A protein surface rich in lysine and arginine poses a chemical problem: a partner has to accommodate flexible positive charges that are already comfortable in water, while also fitting the aromatic rings among them. Such a site, on a DUF1492 domain-containing protein from Eubacteriales, was the target for a 92-residue helical minibinder. All structures and binding changes described here were predicted by computation, and none was observed experimentally.

Target sequence: MEAKQFLKQYQNILTDIRILEAQKLELENLAMSVTVSADGERVQSSGRKDRMAELAVKIADAERGIVEQRTQAFHKLREIESVIKQVPYERQRIVLHTRYIERKTWESIAAELDISLRNTYELHGRALKSIQKIL

Starting binder sequence: LEEYYDAAMKKEAKTEAKIAKLKAEIAELEKDPSGGEEASSLKMKLYRQEAVLDDIEDYINELKVLMAQNVEGNPELKARAEKLKAKIRKVL

This is the structural model for those sequences.
């Protein structure tokens, strides 16, 4: 597995969780819309019951997906931090953790380390090589 | 947002290809002792491209999150989308 692909697994799971949360919210909004609809149509009342059941199933599936992904995010975070700890150079560990776990901008990382942006890019490139040797 | 997603995906692929080519060129130059200065110059290009790729991937992830939501009905999401579009335009 490539070093950057490994390091991004945590943030990718967090993105998937945010997507599932957005999808669940949309389903909940649709369920509210169906509930508020006027009750004057008996044929549509039967179709409304089927639609509410379908939405409830989809909401439950989204919730299970969120819980599962939060568990995987937790495990992946610990795995990535364990590998970062094996990197022998402190500044390389800092750039990896601040970028891939804390999700800071390159400029913020450069300021935190009190180095140039160019040196931050070089430090990151060398840190990726260090991770690749461990994987 | 879909147009920006497509453009960002294309830029990601181009940048990945550029990185692969730079790595191969550096490896060939390092086989020859006389290639050291040229290899060092290409390494700086490589490091910059790796940072650009990482930013593009972050923007793609944020696009995915925004596209999963109703942006048109939310002024806050509209503002986030416009800021993200500006960031993407800078790297295209």
């Amino acid at each position: 597995m490539e070093a950057k692909q490994f390091l991004k697994q945590y943030q990718n799971i967090l993105t998937d969780i945010r997507i599932l949360e957005a999808q669940k919210l949309e389903l909940e909004n649709l369920a509210m819309s169906v509930t508020v609809s006027a009750d004057g149509e008996r044929v549509q009342s039967s179709g409304r019951k089927d639609r509410m059941a379908e939405l409830a199933v989809k909401i439950a599936d989204a919730e299970r997906g969120i819980v599962e992904q939060r568990t995987q995010a937790f495990h992946k975070l610990r795995e990535i931090e364990s590998v970062i700890k094996q990197v022998p150079y402190e500044r390389q560990r800092i750039v990896l953790h601040t970028r891939y776990i804390e999700r800071k901008t390159w400029e913020s990382i450069a300021a935190e380390l009190d180095i140039s942006l160019r040196n931050t890019y070089e430090l990151h490139g060398r840190a990726l090589k260090s991770i690749q040797k461990i994987l | 947002l879909e147009e920006y997603y497509d453009a960002a995906m294309k830029k990601e692929a181009k940048t990945e290809a550029k990185i692969a080519k730079l790595k191969a060129e550096i490896a060939e130059l390092e086989k020859d002792p006389s290639g050291g200065e040229e290899a060092s110059s290409l390494k700086m290009k490589l490091y910059r491209q790796e940072a650009v790729l990482d930013d593009i991937e972050d923007y793609i992830n944020e696009l995915k999150v925004l596209m999963a939501q109703n942006v048109e009905g939310n002024p806050e999401l509209k503002a986030r989308a416009e800021k993200l579009k500006a960031k993407i335009r800078k790297v295209l």

The binder lay with its second helix along the site. Every replacement was made in the binder, and each mutant was compared with the working design, the best one up to that point.

The first mutant, Asp54Pro, was predicted to leave binding about unchanged. Asp54, in the second helix, had formed salt bridges with target Lys8 and Arg99, hydrogen-bonded to Tyr100, and packed against Tyr100 and Trp106. Proline kept the Tyr100 packing and made a backbone hydrogen bond to Arg99. The carboxylate therefore seemed less necessary than its contacts suggested. The starting sequence remained the working design.

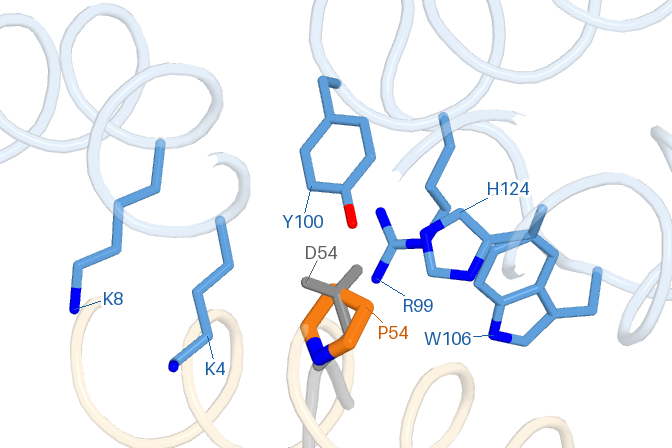
Asp54Pro near target Lys8, Arg99, Tyr100 and Trp106, with the old side chain gray, the new one orange and target residues blue. These views use one predicted model apiece and draw its polar contacts as dashes; the text goes by what most predictions agree on, which may be fewer bonds.

Under Tyr47Asn, computed affinity held steady. The tyrosine had rested on target Tyr121, Glu122 and Gly125, and the smaller asparagine still reached the first two. Binder Glu50 also picked up target Lys4 as Glu57 let go of it. A large ring appeared optional here, but the replacement was not kept.

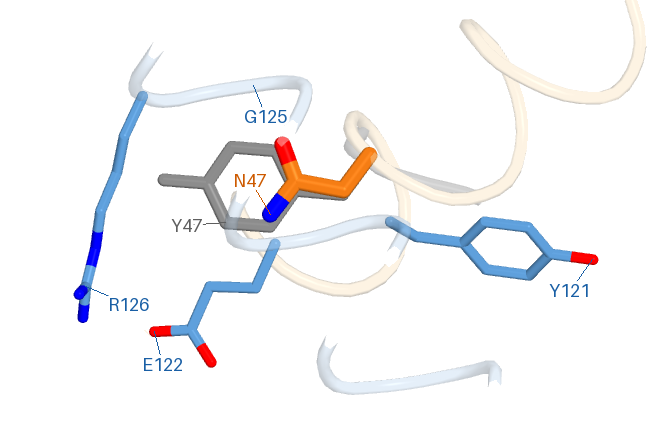
Tyr47Asn beside target Tyr121, Glu122, Gly125 and Arg126.

The Lys43Leu mutant seemed, in the model, to bind about as strongly as the working design. Lys43 had sat close to the like charge of target Lys129, whereas leucine found no lasting partner. Any repulsion was probably weak, as is common between mobile side chains in water. Lys43 stayed.

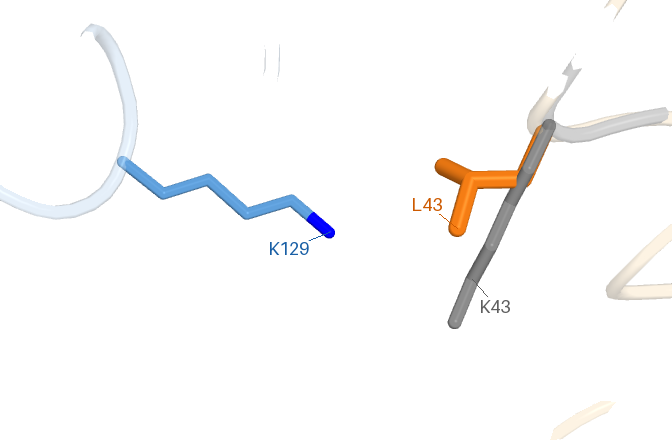
Lys43Leu with target Lys129.

Next came Leu53Asp, which helped predicted binding. Leucine had only grazed target Lys4, while aspartate formed a salt bridge with it. The gain plausibly came from giving that amine a complementary charge where there had been only hydrocarbon. This mutant became the working design.

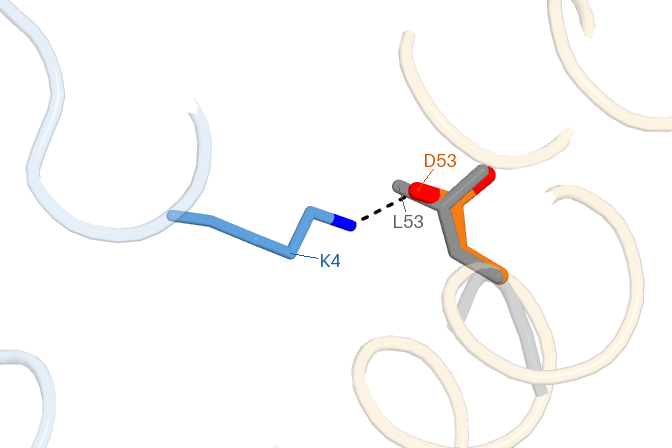
Leu53Asp with target Lys4.

With Glu12Gln, modelled affinity went down. Neither side chain at this first-helix position held a target contact. Elsewhere, binder Arg48 lost its packing on Tyr121 and Glu57 its bridge to Lys4, while Lys23 gained a bridge to target Glu2 and Glu50 packed on Leu128. These distant shifts gave no clear explanation, and Glu12 was retained.

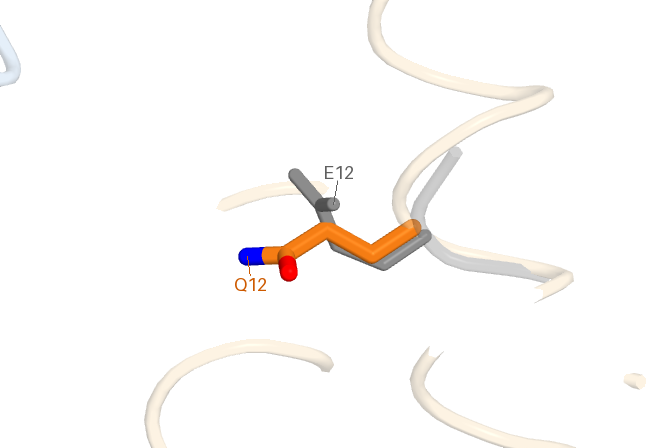
Glu12Gln, with no target residue near enough to be drawn.

The mutant combining Met44Gln, Glu50Gln and Glu57Tyr was predicted to bind more strongly than the working design. At position 44, packing against target Arg118 and Glu122 gave way to a hydrogen bond with Arg118. Position 50 stayed marginal, with glutamine brushing His124, Gly125 and Leu128. Tyr57 gave up glutamate's bridges to Lys4 and Lys8, but packed against Lys8 and Asn12 and hydrogen-bonded to Asn12. Tyrosine can cover a lysine's hydrocarbon stem while offering a polar tip, which may have suited this spot, though no single replacement could be credited. All three were carried forward.

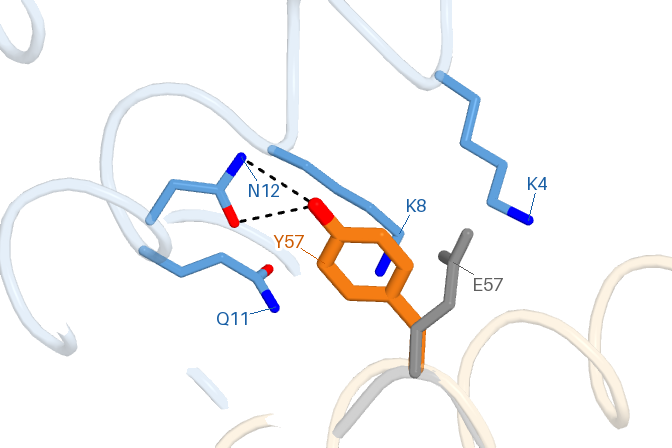
Glu57Tyr among target Lys4, Lys8, Gln11 and Asn12.

Then came Ala51Asn, which hurt predicted binding badly. Alanine had nestled against target Trp106 and Tyr121, with a backbone hydrogen bond to Trp106. Asparagine packed on and hydrogen-bonded to Tyr121 but lost Trp106. The binder's Gln44–Arg118 and Asp53–Lys4 links to the target also broke, while new contacts appeared as far away as target Glu26. A larger, polar group probably did not fit between the rings and shifted the helix. Ala51 was kept.

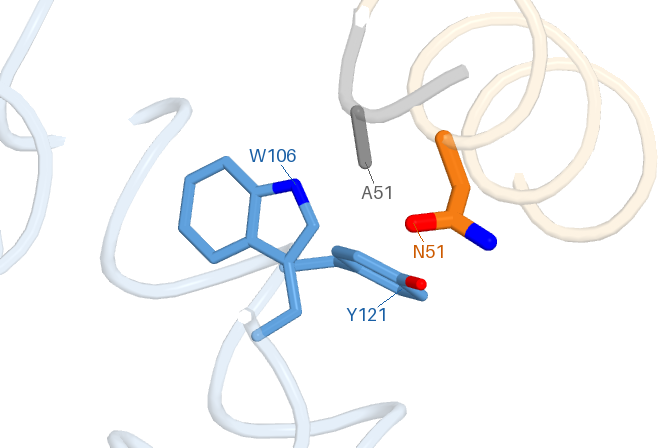
Ala51Asn with target Trp106 and Tyr121.

Under Ala24Lys, expected affinity stayed level. This first-helix position had no persistent contact with the target before or after, so the added charge apparently had nothing to act on. The working design was unchanged.

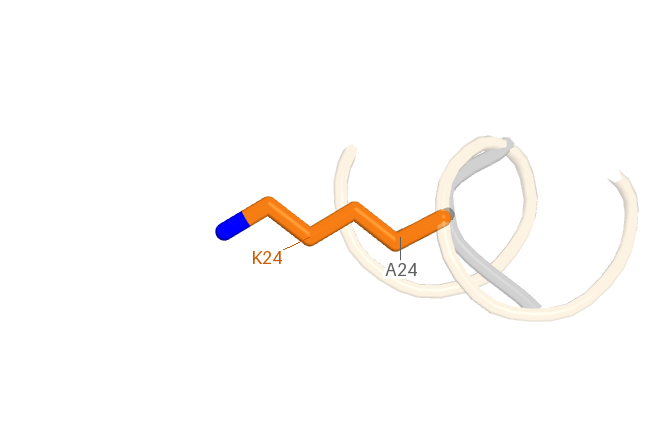
Ala24Lys, with no target residue within drawing range.

The mutant carrying Asp53Glu, Asp58Asn and Glu62Gln appeared in the prediction to bind about as well as the working design. The longer Glu53 bridged both Lys4 and Lys8 on the target. Asn58 kept a hydrogen bond to Gln11 but lost the bridges to Lys8 and Arg99, and Gln62 lost the one to Arg18. Either the gain offset the losses or those bridges contributed little. The set was not adopted.

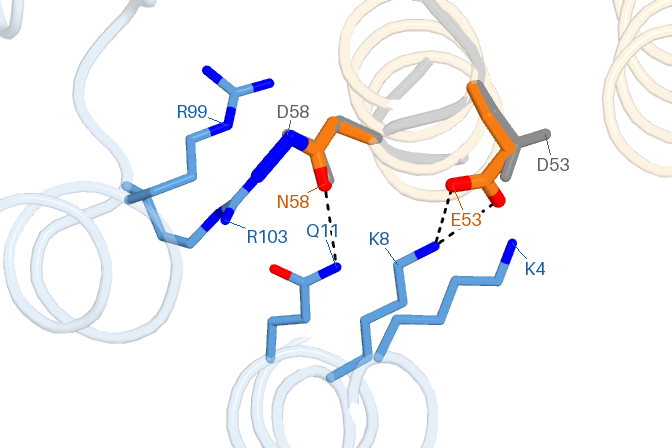
Asp58Asn and Asp53Glu near target Lys4, Lys8, Gln11, Arg99 and Arg103.

Glu62Asp, in turn, made no real difference to computed binding. The shorter acid still paired with target Arg18, and binder Arg80 no longer sat close to that arginine. Side-chain length seemed unimportant opposite so flexible a partner, and Glu62 remained.

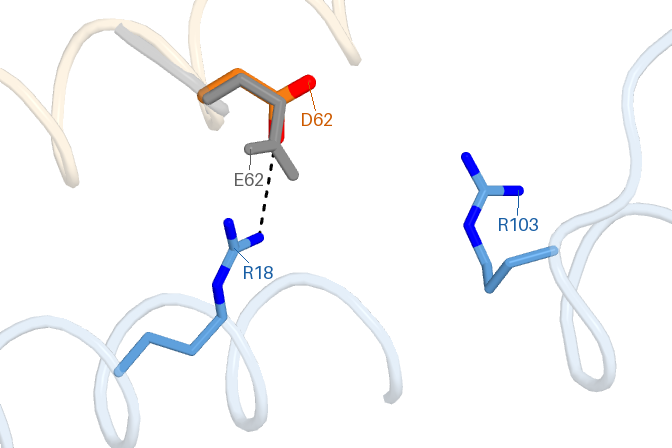
Glu62Asp with target Arg18 and Arg103.

Under Arg48Val, Asp53Leu and Asp54Ser together, predicted affinity fell sharply. Arg48 had only skimmed target Tyr121, but Asp53 had bridged Lys4, and Asp54 had bridged Lys8 and Arg99. The model could not place the mutant reliably, so its contacts were unknown. Removing neighboring acids from a basic patch may have mattered, although the three effects could not be separated. The mutant was dropped.

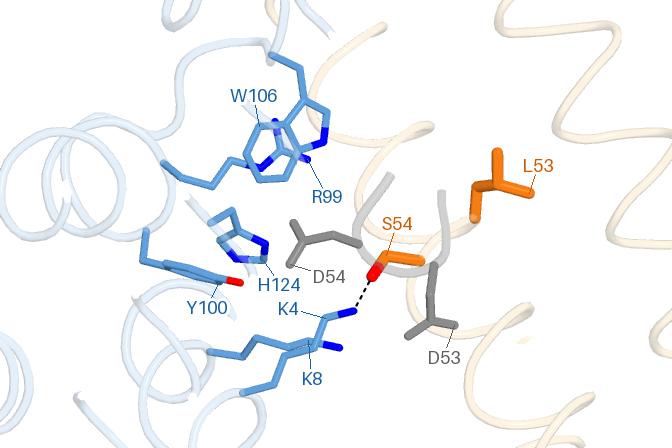
Asp54Ser and Asp53Leu near target Lys4, Lys8, Arg99, Tyr100 and Trp106.

The Asp55Trp mutant was expected to bind less strongly than the working design. Aspartate had both bridged target Arg99 and hydrogen-bonded to Trp106, whereas tryptophan merely packed on Trp106. Nearby, binder Asp58 switched from Lys8 to Arg103. Ring contact seemed a poor substitute for a compact acid serving both polar partners, and Asp55 stayed.

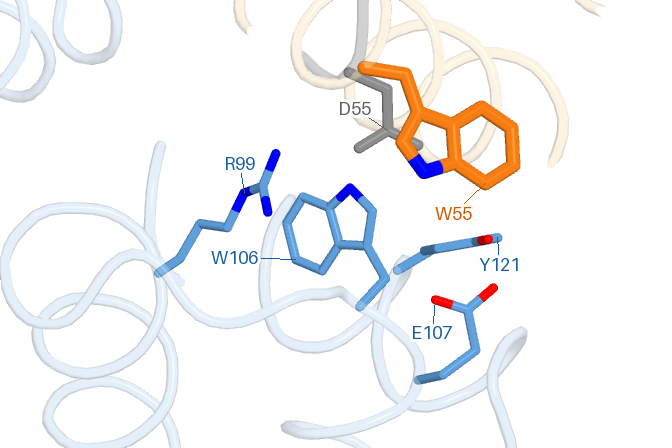
Asp55Trp among target Arg99, Trp106, Glu107 and Tyr121.

Next were Asp54Asn, Val65Tyr and Ala68Met, which together greatly weakened predicted binding. Beyond neutralizing position 54, they enlarged small residues that had packed against the target, Val65 on Arg18 and Ala68 on Ile19. No trustworthy bound arrangement emerged. Because proline had been tolerated at 54, crowding at the end of the helix was a reasonable but unproven suspicion. None was kept.

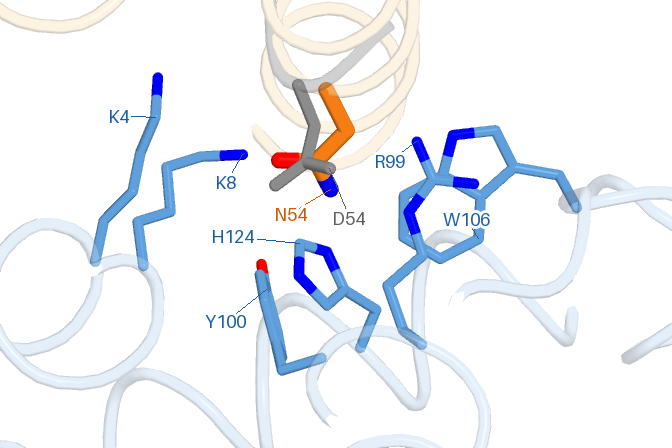
Asp54Asn, overlaid on the working design's pose, near target Lys8, Arg99, Tyr100 and Trp106.

With Asp53Leu alone, modelled affinity declined. Leucine packed against target Lys4 but could not form the salt bridge. This mirrored the earlier forward replacement and strengthened the inference that the acid itself was useful. Asp53 was retained.

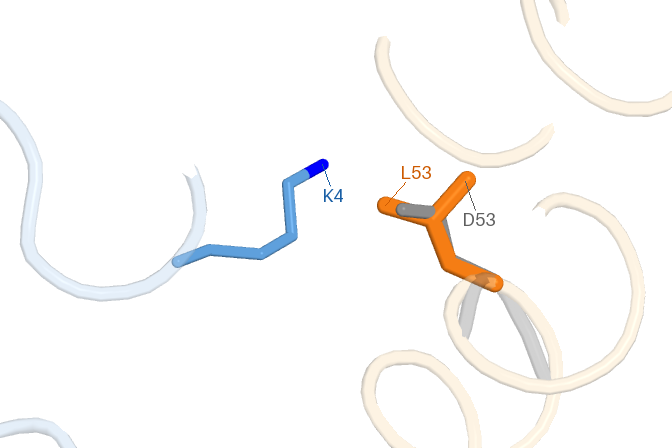
Asp53Leu with target Lys4.

The mutant with Arg48Tyr, Gln49Glu and Asp54Val was computed to bind about as strongly as the working design. Tyr48 packed on target Tyr121, which arginine had hardly reached, and position 49 stayed out of contact. Val54 gave up the polar links but packed against Arg99, Tyr100 and Trp106. Added packing may have compensated, or the lost links may have been worth little. The set was left aside.

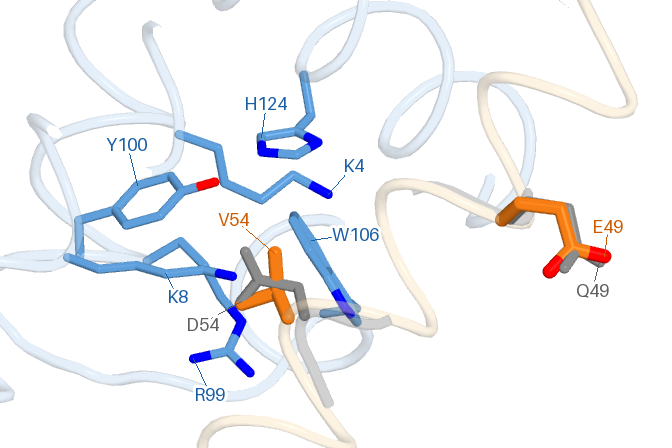
Asp54Val and Gln49Glu, with target residues including Lys8, Arg99, Tyr100 and Trp106.

Asp54Gly, taken by itself, did not appreciably change predicted binding. In place of aspartate's network, glycine only just reached target Arg99. Binder Tyr57 gained packing on Gln11, and Asp58 lost its bridge to Lys8. Perhaps the cost of taking the carboxylate out of water had roughly cancelled its interactions. The result argued against charge loss at 54 as the sole cause of the earlier large drops. Asp54 stayed.

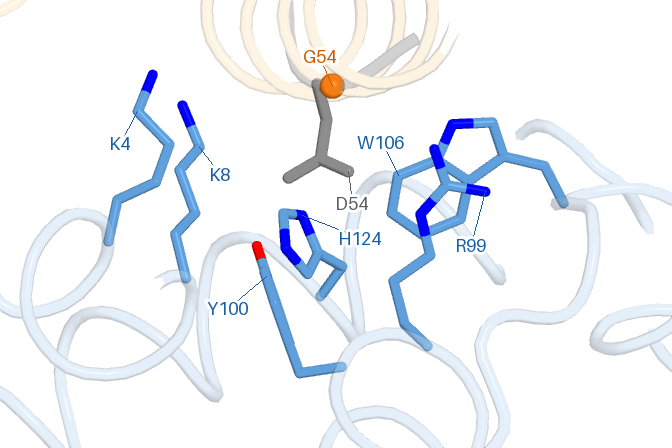
Asp54Gly near target Lys8, Arg99, Tyr100 and Trp106.

Under Arg48Phe, predicted affinity remained much the same. Phenylalanine packed on target Tyr121 where arginine had made only glancing contact. As in the mutant containing Tyr48, a ring could reach this partner without evident benefit, and it was not adopted.

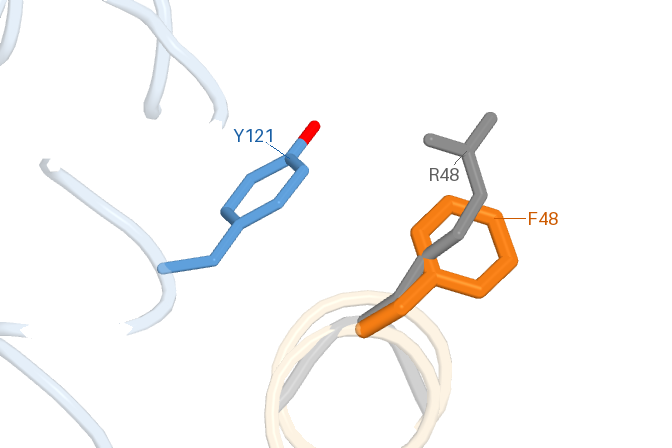
Arg48Phe with target Tyr121.

The best design overall carried Met44Gln, Glu50Gln, Leu53Asp and Glu57Tyr. It was predicted to bind better than the starting sequence, with a confidently modelled interface.

Final binder sequence: LEEYYDAAMKKEAKTEAKIAKLKAEIAELEKDPSGGEEASSLKQKLYRQQAVDDDIYDYINELKVLMAQNVEGNPELKARAEKLKAKIRKVL

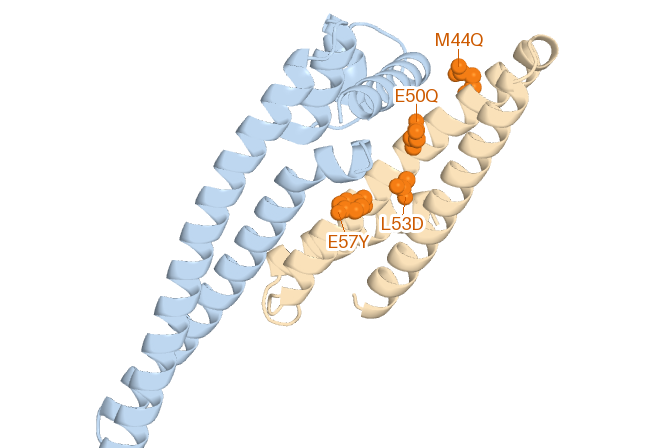
The final complex, with the target pale blue, the binder pale orange and side chains that differ from the start as orange spheres.

For this target, the predictions favored a helix with well-placed acids and a small residue against the aromatic rings. The clearest preferences were alanine at binder position 51, against target Trp106 and Tyr121; an acid at 53, facing Lys4; and aspartate at 55, serving Arg99 and Trp106. Gln44 near target Arg118, Gln50, and Tyr57 against Lys8 and Asn12 were favored as a group.

Not every salt bridge carried weight in the model. Binder position 54 accepted proline, glycine and, alongside other replacements, valine, while 58 and 62 tolerated amides when 53 was glutamate. Relieving the like charge at 43, shrinking 47 or adding a ring at 48 brought no predicted gain.

The predictions disfavored asparagine at 51, leucine at 53, tryptophan at 55 and, for unexplained reasons, glutamine at 12. More tentatively, they argued against removing the acids at 53 and 54 together, or adding bulk at 65 and 68, where small nonpolar side chains met target Arg18 and Ile19.